The target is an NlpC/P60 domain-containing protein from Bacteroidota: MSKFYAYCKVSISPIRLESKDQSEIISQLLFGELIEVYNINKPWAKIQTLEDNYEGFIDYKHFNILNDKEFEKWSSEISILKIRECKLSTPWGKQRICRGSYISSKKMNFNIGNDNFQIIENTQCDLKTVWEYAIDYINTPYLWGGKSPFGIDCSGLVQIIYRIFNINLPRDADKQSKIGEKIHLNEISSGDLAFFKNDKGEIIHVGICNENRDIIHASGKVKKDKLTSNGIINTESNILTHKLASIKRIT

The starting binder is a 69-residue miniprotein: DVSWASAVLNLRRAAQGAQSGGGRGMSRERLEAYAQEIYRVYREVPDPEEKRRRIEAIAARFLAEVRRQ

This is the structural model for those sequences.
Amino acid sequence: MSKFYAYCKVSISPIRLESKDQSEIISQLLFGELIEVYNINKPWAKIQTLEDNYEGFIDYKHFNILNDKEFEKWSSEISILKIRECKLSTPWGKQRICRGSYISSKKMNFNIGNDNFQIIENTQCDLKTVWEYAIDYINTPYLWGGKSPFGIDCSGLVQIIYRIFNINLPRDADKQSKIGEKIHLNEISSGDLAFFKNDKGEIIHVGICNENRDIIHASGKVKKDKLTSNGIINTESNILTHKLASIKRIT
Amino acid sequence: DVSWASAVLNLRRAAQGAQSGGGRGMSRERLEAYAQEIYRVYREVPDPEEKRRRIEAIAARFLAEVRRQ
């Protein structure tokens, strides 16, 4: 079976577990992201994401196919949008894209394949650290499978923020927990990741920490709570909500 | 399963993260050789933990070479 390269041409494309509208959304593609397309059974395409090797089904209308030369060119000039959103002029009109989208590292006017795009807003971002980006997500609603400033899950928050720093983490928290240097709580520093487990010891949650043992995590919404040796204490209720498994430093 | 194209993309992204003063970067040929090593491990090594170890070692050698550029 032949496979094709493609790029995501919409602002956000849901990736579903199964090829149907009611199927669980397991992740999202953002604008400009690269995929391999294995099969198209309209309206569904079976795909794998190139960044994190995530498999699923997307609407076939959400991507344009790239030949090998076009793939090579785009893959060699990617950078990551750092501001929450910006407006893009496209062959099909104006379109907003969000933080984490792939844009040209070289030009405000760029091509992906035969499609011309123009970034028409200032993309300069004054945020400098992982922690500062995490703060900027506070109050974003939790969305299972989400990767955008309008709906995001715990591991998606971590993945998108670290993507901005050119570190490609896996999609799911359990795989994220296997990366980096193990850190003791008394040595925690800004940007460290804390992972949390269920009663079976399985990793089910992740958040971004600072040196003051604050943690920003998506649970109901993105919020700032306190990290202790036992886990997360919700600052409004004073209840332990998540059981600590490990702390990792990605640097 | 990791394809060669996935390895290429991820190595390019890692190189961007490792370069802090505009290092001239690795030639395309060298990058593609590292991508081919990673792809071979995914294809040929059946044990998931050994696969991960070997890929981490290849990525570490790649980043060390990038930083020397």

The binder's first helix lies across a target surface that includes Y5, L50, F71, I80 and N166. Its second helix approaches a target helix carrying E72, S75 and S76. All the structures and binding outcomes here come from computation, and none is a measurement. Each step edits the working design, meaning the best one so far, and is judged against it.

Q: Step 1 makes S6E, R12Q and R13Q in the first helix. S6 hydrogen-bonds to target L50 and N53, R12 forms a salt bridge with target E72, and R13 touches target I80, R163 and N166. Does predicted binding survive intact?

A: No, it weakens sharply, and no reliable bound structure emerges. Disturbing so much polar contact is probably costly, but no single edit can be blamed.

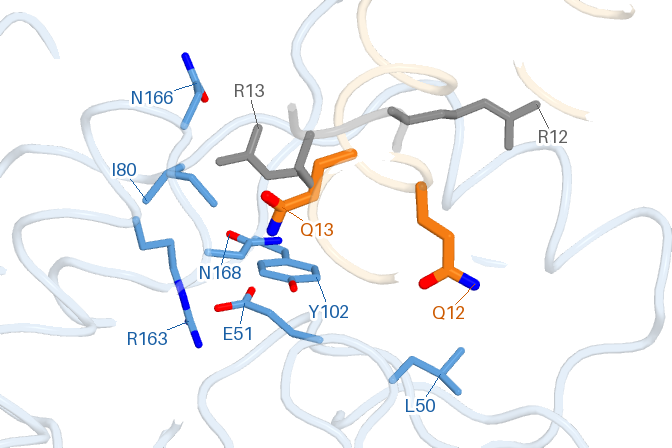
R12Q and R13Q laid onto the earlier pose near target I80, R163 and N166, with old side chains gray, new ones orange and target residues blue. Throughout, dashed lines are the polar contacts of just the one model drawn; the discussion ignores those that don't recur across predictions.

Q: Step 2 makes N10K and R28Q. N10 hydrogen-bonds to target N168 and the backbone of L50 and E51, while R28, in the second helix, pairs with target E72. Is this variant predicted to bind more poorly?

A: Yes, much more poorly, and its placement is uncertain. Lysine may not reproduce asparagine's short-reach hydrogen bonds, and glutamine cannot form a salt bridge. Either could matter.

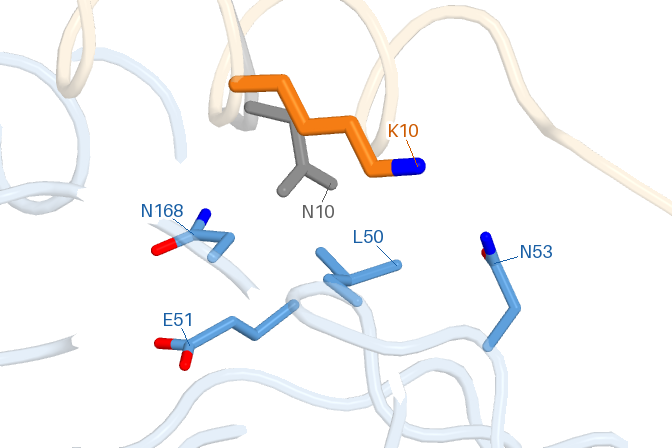
N10K beside target L50, E51, N53 and N168.

Q: Step 3 makes G21S, at a loop residue with no lasting target contact. Is the predicted effect on affinity positive, negative or null?

A: Negative, with no dependable pose. Contacts don't explain it, though the loop may need glycine's backbone freedom.

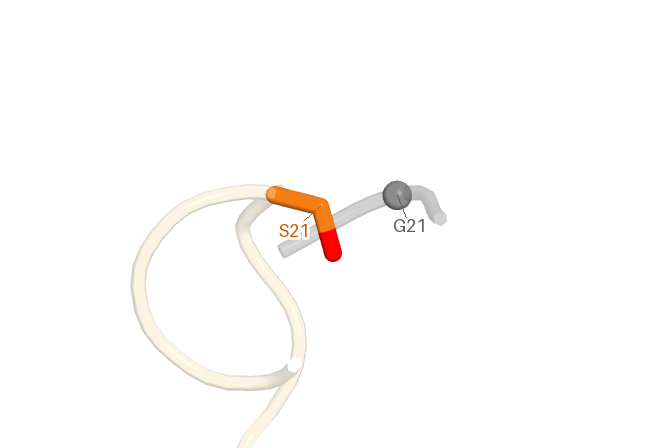
G21S laid onto the earlier pose, with no target residue close enough to draw.

Q: Step 4 makes A5F, where the first helix rests against target Y5, L50 and F71. Is modelled binding tightened or loosened?

A: Greatly loosened, by the look of it, and the binder finds no convincing position. A methyl group fits here, whereas a ring probably crowds the helix off the surface.

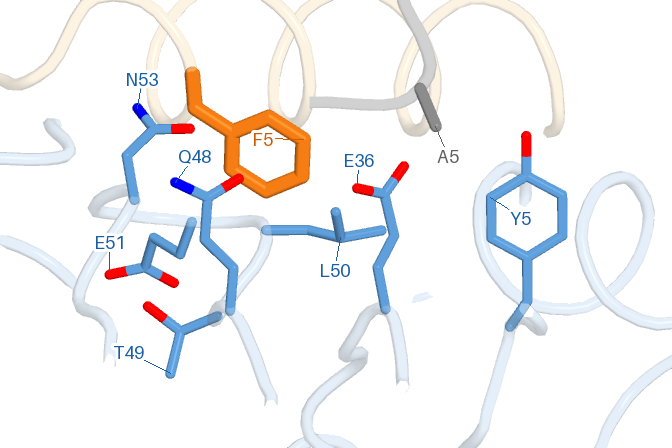
A5F laid onto the earlier pose near target Y5, E36 and L50.

Q: Step 5 makes S6A and A14T in the first helix. S6 bonds to target L50 and N53, and A14 just grazes target N166. Does predicted binding hold up?

A: No, it falls steeply, leaving no trustworthy pose. Alanine lacks serine's hydroxyl, and branched threonine suits helices less than alanine does, so both edits are suspects.

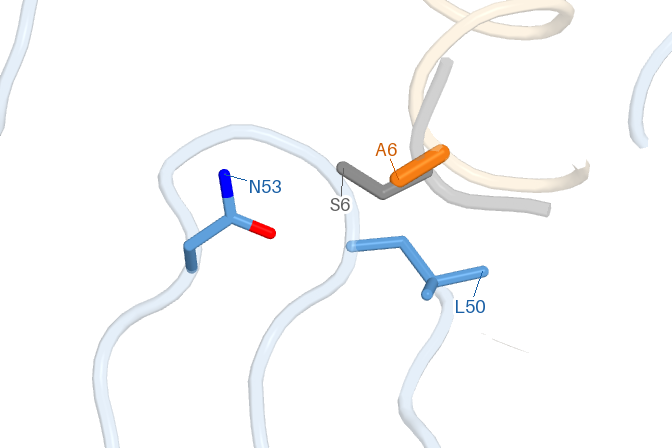
S6A beside target L50 and N53.

Q: Step 6 makes E32Y in the second helix, where E32 sits close to target E72. Should we expect poorer binding?

A: No, it is predicted to be stronger. Y32 hydrogen-bonds to target E72, so the likely benefit is trading repulsion between acids for a favorable contact. E32Y joins the working design.

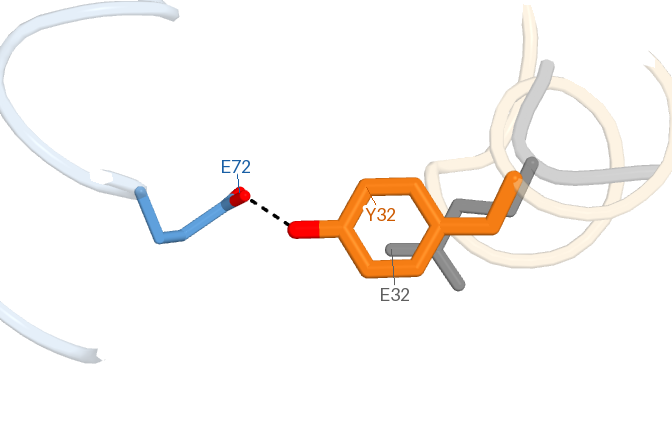
E32Y beside target E72.

Q: Step 7 makes L9A and Y32W. L9, in the first helix, lies against target L50 and E51, and Y32 bonds to target E72. Which way does computed affinity move, if at all?

A: Far down, with no settled pose. Alanine may leave a nonpolar gap, while tryptophan adds bulk and lacks tyrosine's hydroxyl. Their effects can't be separated.

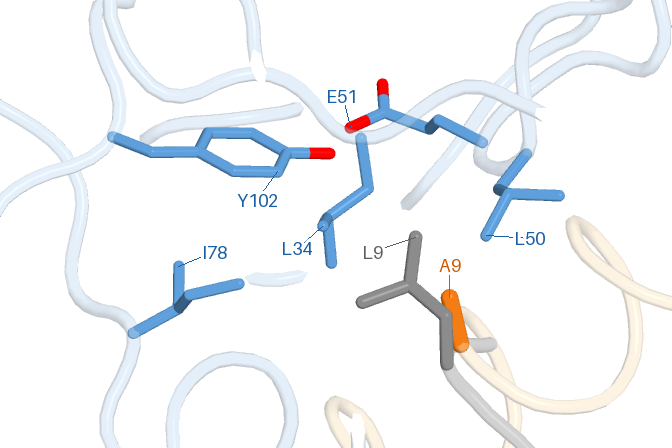
L9A laid onto the earlier pose near target L34, L50, E51 and Y102.

Q: Step 8 makes R12Y and Q16R in the first helix. R12 contacts target E72, S75 and S76, and Q16 bonds to the backbone of target I78. Is the modelled grip tighter or looser?

A: Tighter, it appears. Y12 hydrogen-bonds to target E72 and lies against it, S75 and S76, so a ring with a hydroxyl can apparently stand in for the salt bridge. R16 keeps the I78 bond and reaches target S105 and N166. Binder W4 also settles against target Y5 and D68, while binder D1 and S3 lose their hydrogen bonds. The edits share the credit, and both carry forward.

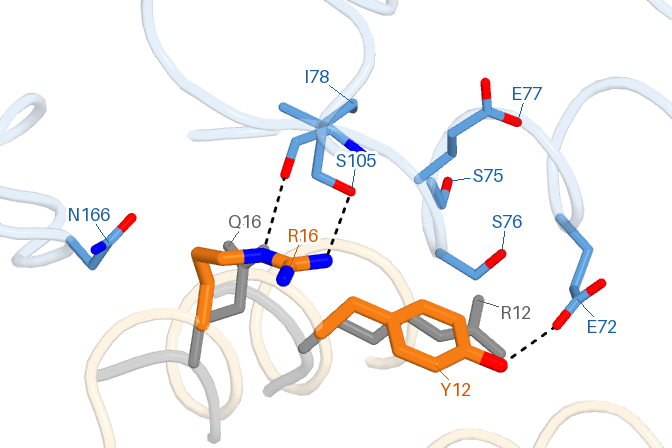
R12Y and Q16R near target E72, S75, S76, I78, S105 and N166.

Q: Step 9 makes S3D and R28Q. S3, in the opening loop, now only brushes target E36 and L50, and R28 has no persistent contact. Does predicted binding come through intact?

A: No, it is far weaker, and the pose is unresolved. The old contacts explain little. D3 might repel target E36, or R28 might help through its charge or by supporting the fold.

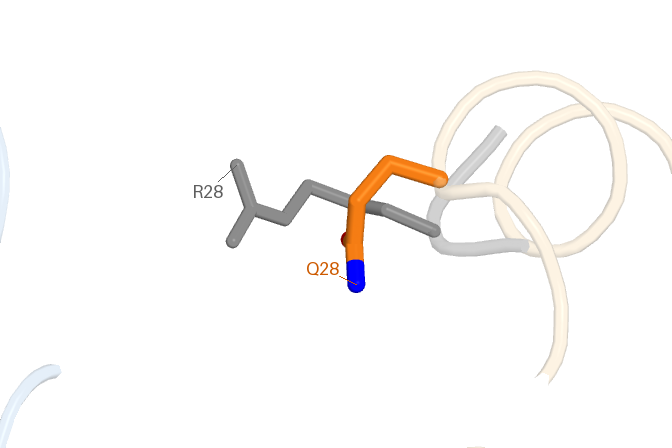
R28Q laid onto the earlier pose, with no target residue close enough to draw.

Q: Step 10 makes S3D, L9F and R16Q. S3 skims target E36 and L50, L9 sits against target L34, L50, E51 and S75, and R16 reaches target I78, S105 and N166. Is this variant predicted to be the poorer binder?

A: No, the stronger one, and it becomes the working design. F9 touches target L34, L50, E51 and Y102, plausibly filling that patch better. Q16 rests on target N166 and bonds to it through its own backbone. Binder Y32 now bonds to the backbone of target S76, while binder S6 and N10 lose hydrogen bonds around target L50.

No edit is isolated. D3 is tolerated despite lying near the like charge of target E36, which shifts suspicion for step 9 toward R28Q.

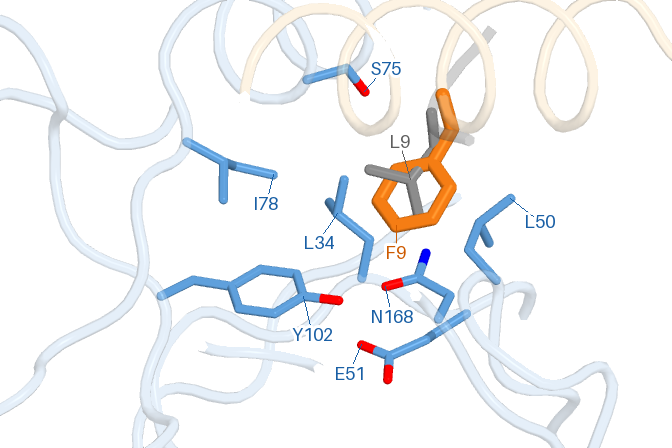
L9F among target L34, L50, E51 and Y102.

Q: Step 11 makes Q16R, Q19E and A35I. Q16 contacts target N166, while Q19 in the loop and A35 in the second helix have no regular partner. Is the computed effect positive, negative or null?

A: Strongly negative. R16 bonds to target S76 and S105, and I35 grazes target E72. In the binder's second helix, Y32 loses its bond to target S76, and Y42 loses the contact it had with target D68. That helix may have shifted.

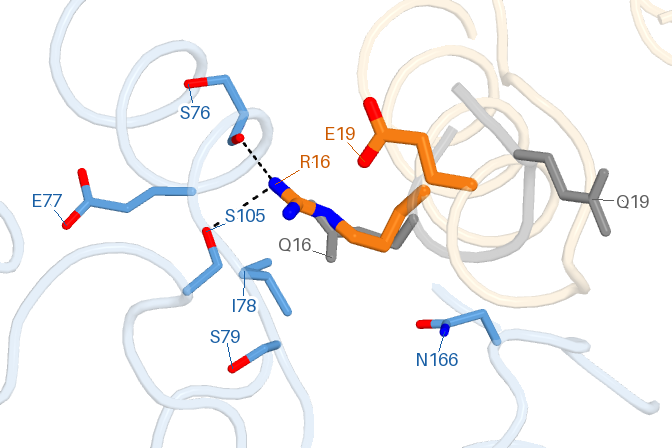
Q16R and Q19E near target S76, S105 and N166.

Q: Step 12 makes S20E, at a loop position with no stable target contact. Does modelled binding tighten or loosen?

A: Seemingly neither. E20 finds no partner either, which may be why. The edit is not kept.

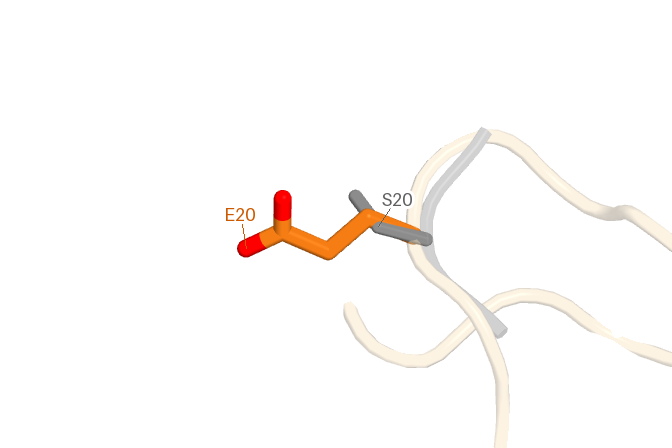
S20E, with no target residue close enough to draw.

Q: Step 13 combines S20E with P46E, both at loop residues without a steady hold on the target. Is predicted binding preserved?

A: No, it drops a long way. E20 gains a salt bridge to target K82 and a bond to N166, but binder Y32, Y39 and Y42 lose contacts with target S76, E72 and D68, respectively. Since S20E alone is neutral, P46E is the likelier cause. E46 touches nothing on the target, but proline's rigidity may help position the second helix.

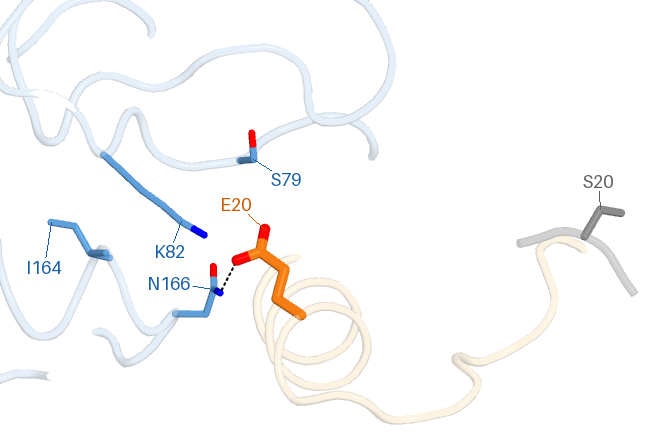
S20E near target K82 and N166, with the old binder laid onto the new pose.

Q: Step 14 makes Y39I, where the second helix leans on target E72. Would you expect poorer binding?

A: The prediction is much poorer. I39 still touches target E72, but binder Y32 loses its bond to target S76. A shorter, branched side chain may seat the helix differently from a flat ring.

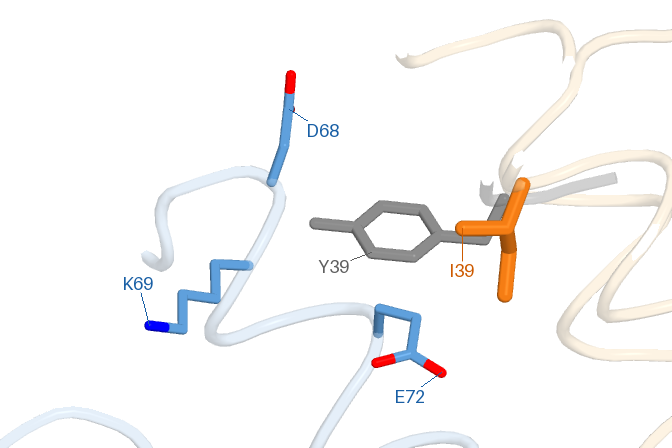
Y39I near target D68, K69 and E72.

Q: Step 15 makes Y32E and A35I. Y32 bonds to the backbone of target S76, and A35 makes no consistent contact. Is predicted affinity raised, lowered or unchanged?

A: Lowered by a lot. E32 finds no partner, I35 skims target E72, and binder Y42 lets go of target D68. Restoring the acid probably hurts, given step 6, but A35I could contribute.

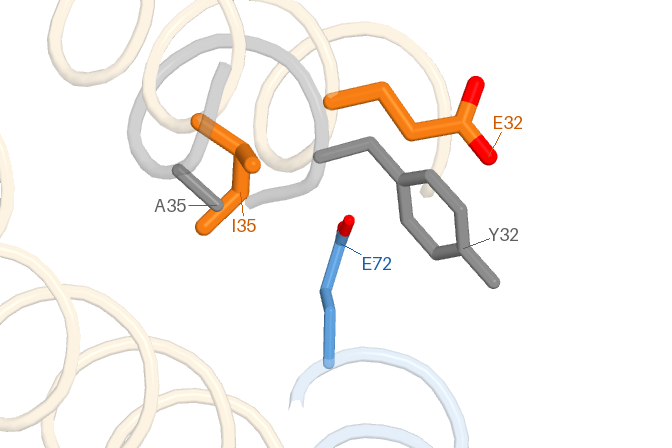
Y32E and A35I near target E72, with the old binder laid onto the new pose.

Q: Step 16 makes Q19E alone, at a loop residue that stays mostly clear of the target. Is computed binding tighter or looser?

A: Apparently neither. E19 stays clear too, so it is an unlikely cause of the loss in step 11. The working design is unchanged.

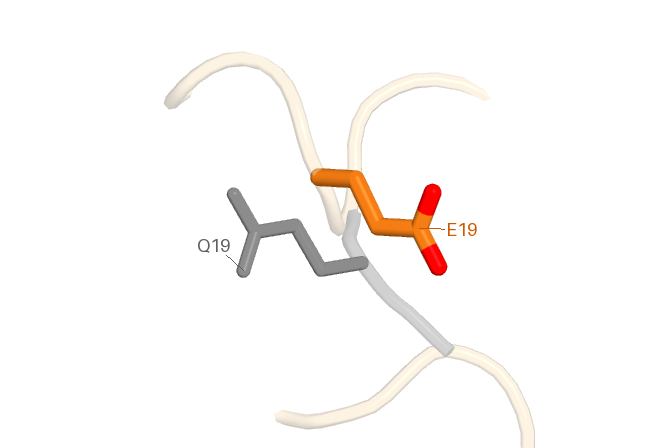
Q19E, with no target residue close enough to draw.

Q: Step 17 makes Q16R, A35I and I38V. Q16 rests on target N166, while A35 and I38 in the second helix lack steady contacts. Does predicted binding survive?

A: It weakens greatly. R16 bonds to target S105, I35 brushes target E72, and V38 remains out of contact. Binder Y32 and Y42 again lose target S76 and D68, a pattern shared by the variants carrying A35I.

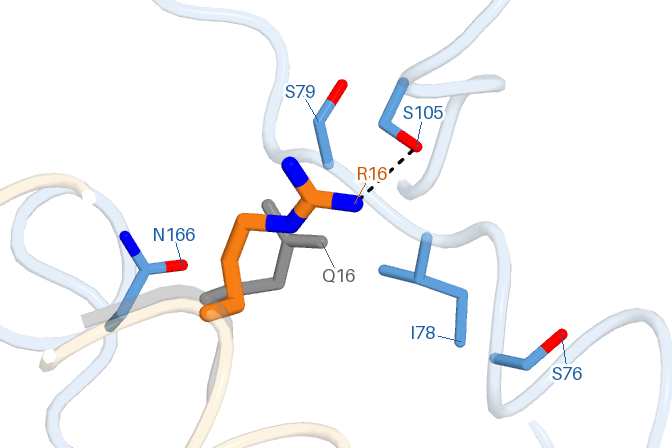
Q16R near target I78, S105 and N166.

Q: Step 18 makes A35I alone, replacing an alanine with no firm target contact. Is the variant predicted to bind more poorly?

A: Yes, far more poorly. I35 only grazes target E72, and binder Y39 gains a bond to it, but the Y32 and Y42 contacts disappear. The added bulk probably displaces the second helix. This edit alone could account for steps 11, 15 and 17, so those say little about its companions.

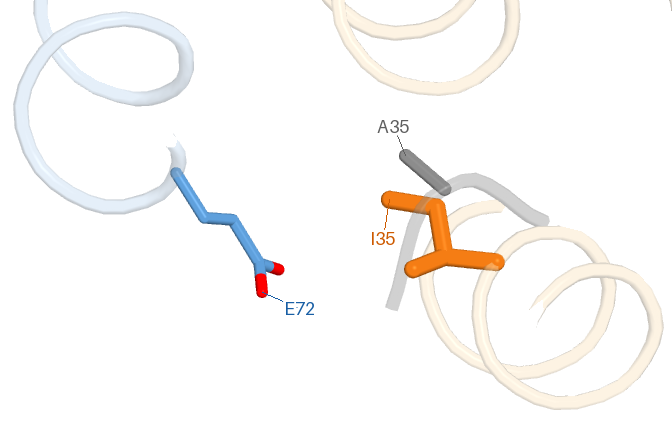
A35I beside target E72.

The best design overall comes from step 10 and carries S3D, L9F, R12Y and E32Y, with Q16 restored. Its modelled interface is confident, and it is predicted to bind far better than the start.

The final sequence is: DVDWASAVFNLYRAAQGAQSGGGRGMSRERLYAYAQEIYRVYREVPDPEEKRRRIEAIAARFLAEVRRQ

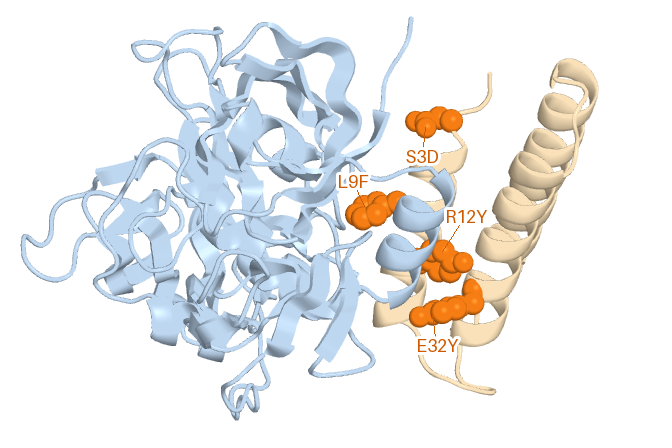
The final complex, with the target pale blue, the binder pale orange and side chains that differ from the start as orange spheres.

The predictions favor a binder rich in aromatic contacts. Its first helix sets W4 and a small A5 against target Y5 and F71, and a large nonpolar F9 against target L34, L50 and Y102. Binder R13 and Q16 supply hydrogen bonds around target N166. Along the target's acidic helix, the preferred side chain is tyrosine, which can both pack and hydrogen-bond: binder Y12 and Y39 meet E72, Y32 meets S76, and Y42 meets D68.

The predictions disfavor bulky replacements at binder positions 5 and 35, an acid at 32, and isoleucine at 39. They also favor keeping G21 and, less certainly, P46 and R28, although none steadily touches the target. Loop positions 19 and 20 each tolerate glutamate but gain nothing from it.